Mutations in a minibinder designed against a bacterial CoA-binding domain-containing protein

Target, the CoA-binding domain-containing protein: MIKKENRIVVLGASANPERYSNQAVARLMEKGYDVIPVNPGRPIVHGLPCLAALSDIRDPVDTVTLYVNPEISNKAAEALCALQPRRVIFNPGSENKELEIKLIKQGINTVTACTLVMLRTGQF

Starting binder, 76 residues: SDRVEQISVKLKVDGDTYYLIVAFLITKDKKVKILEIDVMAESISKGKKFKKKHLKKLEKLAKKIKKKLEKKVKAQ

The two are predicted to dock like this:
Amino acid sequence: MIKKENRIVVLGASANPERYSNQAVARLMEKGYDVIPVNPGRPIVHGLPCLAALSDIRDPVDTVTLYVNPEISNKAAEALCALQPRRVIFNPGSENKELEIKLIKQGINTVTACTLVMLRTGQF
Amino acid sequence: SDRVEQISVKLKVDGDTYYLIVAFLITKDKKVKILEIDVMAESISKGKKFKKKHLKKLEKLAKKIKKKLEKKVKAQ
């Protein structure tokens, strides 16, 4: 059985270790999650090749954590809805009210929180 | 059961953008406790160091946020 609850997408994953999205991939892997980094540039992040887009994901996912601005996340709205994660997380600076409303209408839970803090506090 | 919630506030300090992030424990009897206070550079941009000399101001702001959250939790 594929463990959907362990599959976490990081949209806007960066190869730059100073970026919070890079650190999020590392922490999620350290905690034993199955991490799918997504970035159109397809860098390698902590040994994981990024997928170019959410539409390239073939497996069910539990959580998509967003590290992109609203202009980019608006373009991903249809793919997010099609993916039907249990939860989408808006990290500080990635807030997008229009997208949040769309996701809620599709039965997708939304969380506005820093993913790194969620991992540190047991909130994740 | 108890839950953790986060509230973030955008700050501009010396022309740079930061987020104050406060993690709260909300108990099932509706008490609110601060778990931690973090400051992070804007998540889409480069991380920048936040100067420790502003910590008292951050604590004051976190306490204001706590009071607002307490009112919201009591109204539920």
């Amino acid at each position: 059985m594929i463990k959907k609850e362990n599959r976490i997408v990081v949209l806007g994953a960066s190869a730059n270790p100073e970026r919070y999205s890079n650190q999020a991939v590392a922490r999620l892997m350290e905690k034993g999650y199955d991490v799918i980094p997504v970035n159109p540039g397809r860098p390698i992040v902590h040994g994981l090749p990024c997928l170019a887009a959410l539409s390239d994901i073939r497996d069910p996912v539990d959580t998509v954590t967003l590290y992109v601005n609203p202009e980019i996340s608006n373009k991903a709205a249809e793919a997010l809805c099609a993916l039907q994660p249990r939860r989408v997380i808006f990290n500080p600076g990635s807030e997008n009210k229009e997208l949040e409303i769309k996701l809620i209408k599709q039965g997708i839970n939304t969380v506005t929180a820093c993913t790194l803090v969620m991992l540190r506090t047991g909130q994740f | 059961s108890d839950r953790v919630e986060q509230i973030s506030v955008k700050l501009k300090v010396d022309g740079d953008t930061y987020y104050l992030i406060v993690a709260f424990l909300i108990t099932k009897d509706k008490k609110v406790k601060i778990l931690e206070i973090d400051v992070m550079a804007e998540s889409i941009s480069k991380g920048k160091k936040f100067k420790k000399k502003h910590l008292k101001k951050l604590e004051k702001l976190a306490k204001k946020i706590k009071k607002k959250l307490e009112k919201k939790v009591k109204a539920q």

The target site comprised a largely nonpolar patch (P92, G93, A113, C114, V117, M118), its polar border (R120, T121, Q123), and a loop running into a helix (P17 to Q23). The starting binder met it mainly through three strands. Binding was never measured, and all structures and outcomes here were computed.

1. K12D+I44L ranked higher than the start and became the working design. In the binder's helix, I44 had only grazed target R19, whereas L44 lay against target E18, Y20 and Q23 and formed a backbone hydrogen bond with E18. Binder M40 and E42 gained contacts with target P92 and R19, respectively. Position 12 made no lasting contact, but the pairing left individual contributions unresolved.

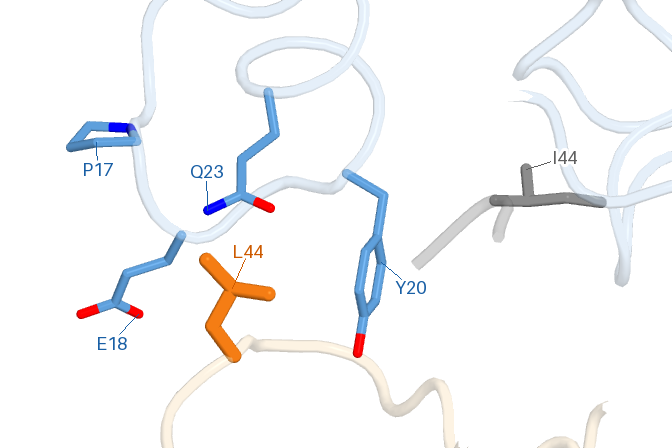
I44L near target P17, E18, Y20 and Q23, with the old binder overlaid on the new pose (old side chain gray, new orange, target blue). Each close-up shows one of several predicted models, with close polar atoms joined by dashes; only those that persist from model to model count as bonds in the text.

2. Q6->F was expected to enhance affinity greatly and was kept. On the first strand, glutamine had hydrogen-bonded to the backbone of target C114. Phenylalanine gave that up and covered target A113, V117, M118 and Q123, while binder S43 and S45 gained hydrogen bonds to target Y20 and E18. The benefit may have owed as much to these distant bonds as to the ring.

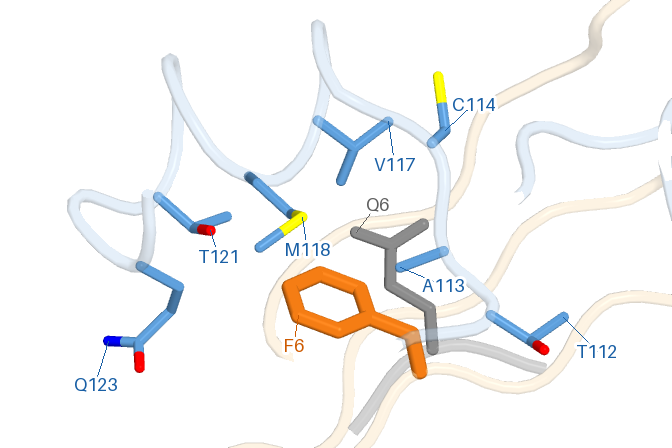
Q6->F beside target A113, C114, V117, M118 and Q123.

3. K74->A left predicted binding essentially unchanged and was not adopted. Neither residue at this helix position engaged the target steadily, so the charge appeared dispensable.

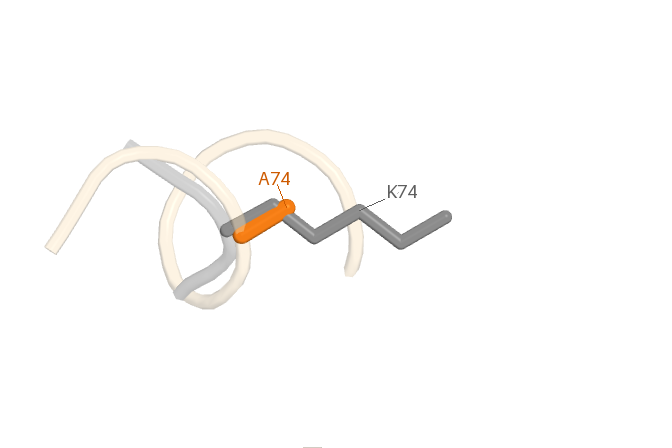
K74->A, with no target residue near enough to draw.

4. Y19->F scored level with the working design, and tyrosine stayed. Either ring on the second strand rested against target P92 and G93, suggesting that the hydroxyl added little.

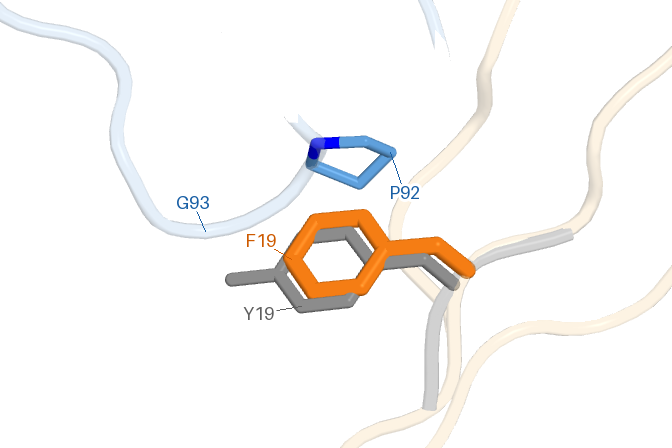
Y19->F beside target P92 and G93.

5. V4N+D38N came out far behind in the prediction. On the third strand, N38 reduced a salt bridge with target R120 to a neutral hydrogen bond. On the first, N4 still touched target Q123 and added a hydrogen bond to it, while binder E42 lost its bond to target R19. Loss of the charge pair was a plausible cause, although neither mutation was tested alone.

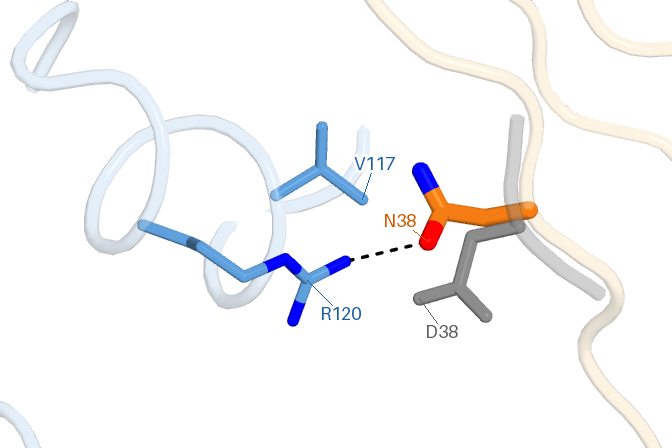
D38->N beside target V117 and R120.

6. F6->M made little difference to the ranking, so phenylalanine remained. Methionine preserved contact with target A113, V117 and M118 and exchanged Q123 for C114. A flexible nonpolar chain apparently served this patch about as well as a ring.

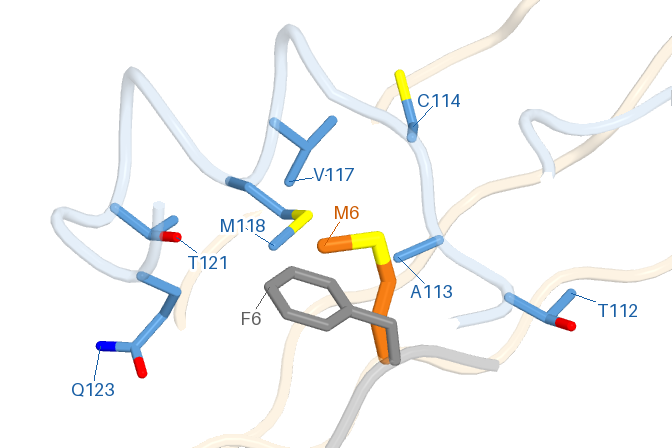
F6->M among target A113, C114, V117, M118 and Q123.

7. I21->R was far inferior by the score. Isoleucine on the second strand had sat against target P92 and C114; with arginine, the binder could not be placed reliably. A long, charged side chain probably fitted poorly against this nonpolar surface.

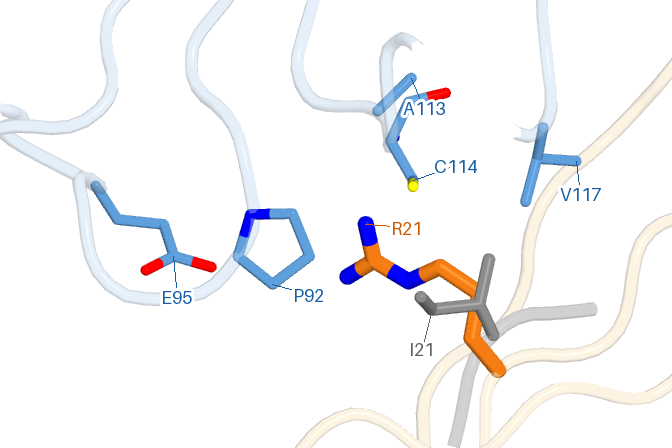
I21->R near target P92, E95, A113, C114 and V117.

8. With L55->K, predicted binding was stronger, and the mutation joined the working design. This helix position had no persistent target contact before or after, so the contacts did not explain the gain.

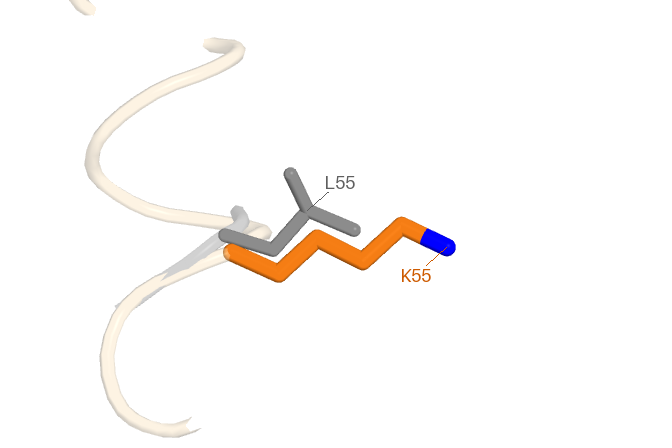
L55->K, with no target residue within drawing range.

9. I21V+E42I ranked about equally with the working design and was set aside. The shorter V21 retained target C114 and V117 but no longer reached P92, and loop residue I42 lost the backbone hydrogen bond to target R19. New contacts, from binder V39 to target Y20 and binder M40 to target C114, may have compensated.

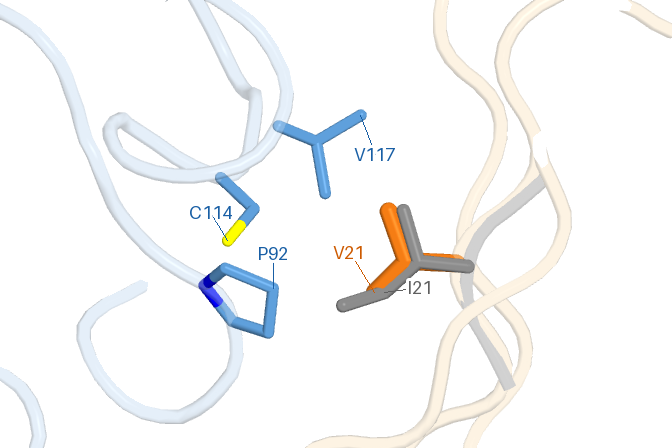
I21->V beside target P92, C114 and V117.

10. F6->Q came out ahead in the prediction and was carried forward. Glutamine relinquished target M118 but hydrogen-bonded to target Q123 and the C114 backbone. Binder V4 regained its backbone bond to target Q123, while binder D38 lost touch with target V117. The opposite mutation had been strongly favored in variant 2, and only L55->K had been adopted since. The preference thus seemed to depend on context, in a way the contacts did not explain.

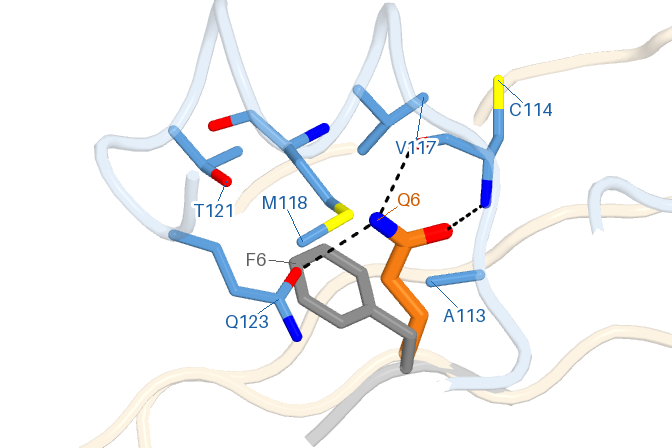
F6->Q among target A113, C114, V117, M118 and Q123.

11. S45->H was expected to reduce affinity sharply. Serine, near the start of the binder's helix, had held target E18 through backbone and side-chain hydrogen bonds. Histidine made no stable contact, and binder S43 lost its bond to target Y20. The ring was probably too bulky for this close polar arrangement.

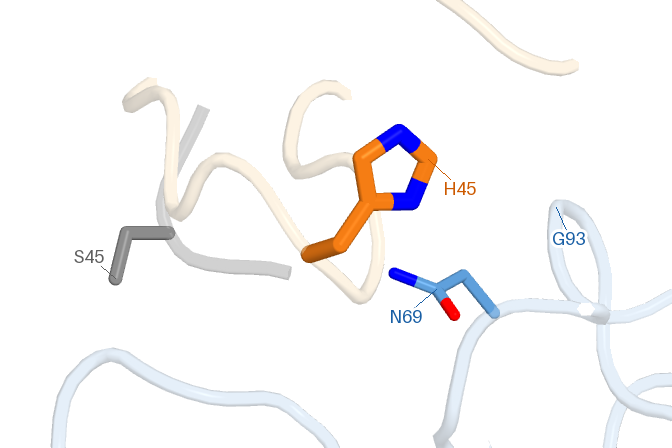
S45->H with target N69 and G93, the old binder overlaid on the new pose.

12. M40L+A41L ranked much lower. On the third strand, L40 kept contact with target Y20 but traded P92 for C114, while loop residue L41 preserved the backbone hydrogen bond to target Y20. Either branching at position 40 or added bulk at 41 could have been responsible.

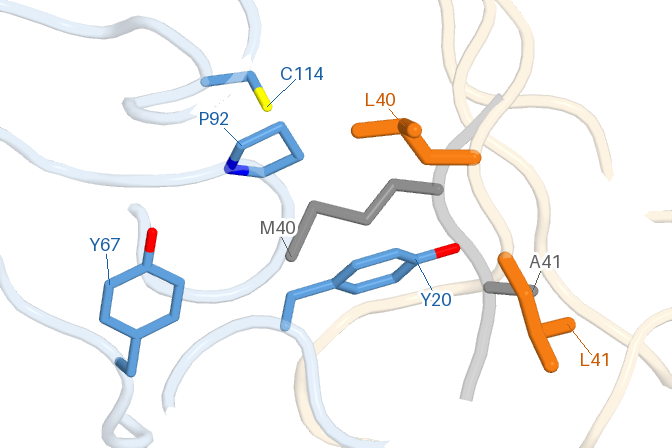
M40L+A41L near target Y20, Y67, P92 and C114.

13. L44->I was neutral in the prediction, and leucine was retained. Isoleucine kept the contacts with target E18, Y20 and Q23, adding R19 and another hydrogen bond to E18. Both isomers therefore fitted here, which cautioned against crediting leucine alone for variant 1.

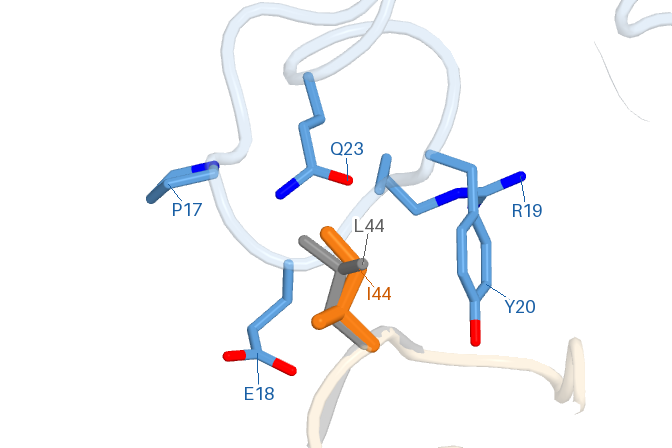
L44->I beside target P17, E18, R19, Y20 and Q23.

14. Predicted binding was weaker with A41->Y. The loop's backbone hydrogen bond to target Y20 persisted, and binder L44 even gained one to target E18. The ring found no partner of its own, but the contacts offered no clear reason for the decline.

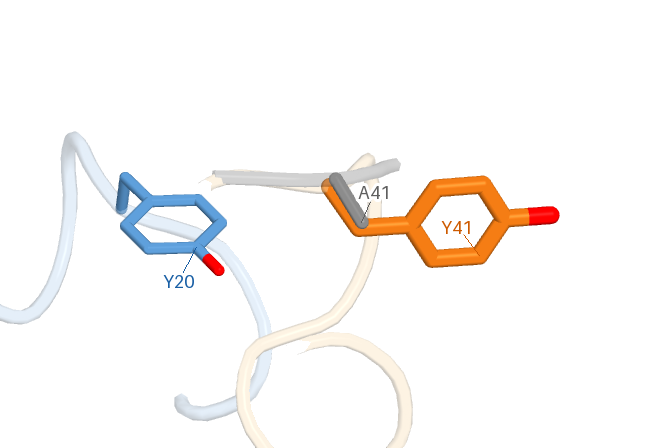
A41->Y beside target Y20.

15. A41->W fell far behind the working design in the prediction, again with the backbone bond to target Y20 intact. Together with the leucine and tyrosine variants, this suggested that large side chains strained the loop without adding useful contact.

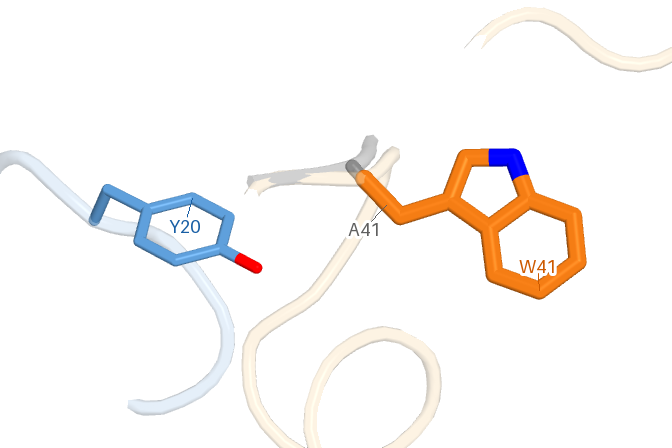
A41->W beside target Y20.

16. S43->K scored about the same and was not kept. Like serine, lysine at this loop position touched target E18 and bonded through its backbone to target Y20, an interaction that needs no particular side chain.

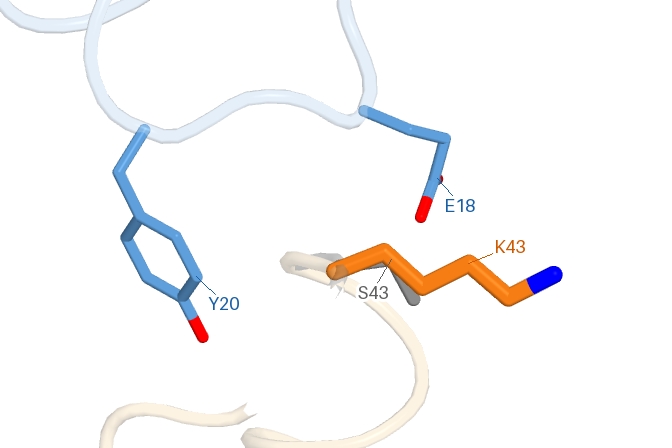
S43->K near target E18 and Y20.

17. Q6L+Y19M proved markedly inferior by the score. L6 touched target V117 and M118 but lost A113 and the hydrogen bonds to C114 and Q123. M19 kept target P92 but not G93, and binder V4 lost its backbone bond to target Q123. Because other nonpolar residues had been tolerated at position 6, lost polarity was an incomplete explanation; leucine's shape or the missing ring at 19 may have contributed.

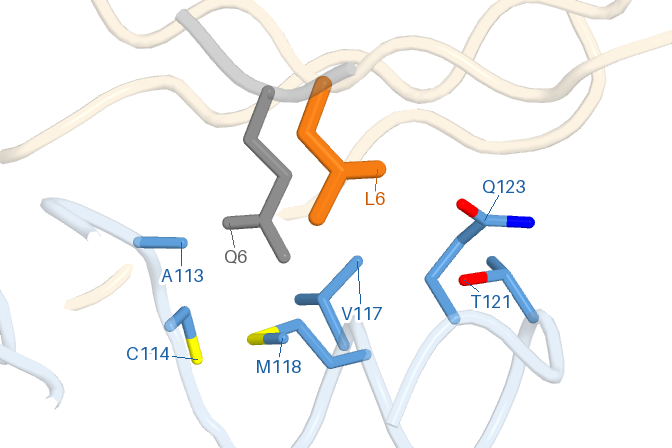
Q6->L among target A113, C114, V117, M118 and Q123.

18. S43->R did not appreciably shift the ranking, and serine stayed. Arginine reproduced the contacts with target E18 and Y20 and, like lysine, formed no salt bridge with that glutamate.

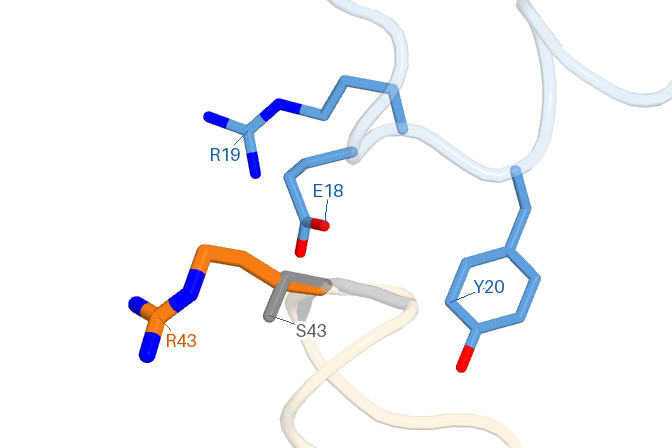
S43->R near target E18, R19 and Y20.

The best design overall was variant 10, which carried K12D+I44L+L55K and ranked far above the start.

Final binder: SDRVEQISVKLDVDGDTYYLIVAFLITKDKKVKILEIDVMAESLSKGKKFKKKHKKKLEKLAKKIKKKLEKKVKAQ

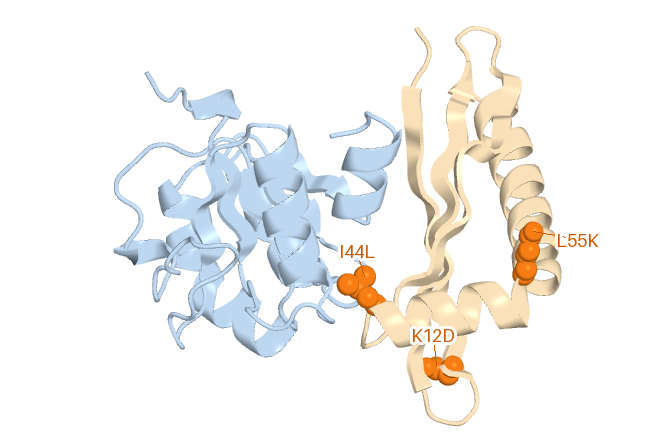
The final complex, with the target pale blue, the binder pale orange and side chains differing from the start as orange spheres.

The predictions favored a binder that covered the target's nonpolar patch with an aromatic ring at position 19, an aliphatic residue at 21 and methionine at 40. At the border, binder E36 and D38 paired with target R120, and binder V4 and L35 lay against target Q123 and T121. Position 6 finally favored glutamine, which combined packing with hydrogen bonds, although phenylalanine and methionine suited an earlier background.

Binder residues 41 to 45 held target E18 to Y20 largely through backbone hydrogen bonds. The favored residues were alanine at 41, leucine or isoleucine at 44 and serine at 45, while 43 accepted long basic side chains without benefit. The predictions disfavored arginine at 21 and bulk at 41 or 45 and, on the weaker evidence of paired mutations, removal of the charge at 38 or the ring at 19.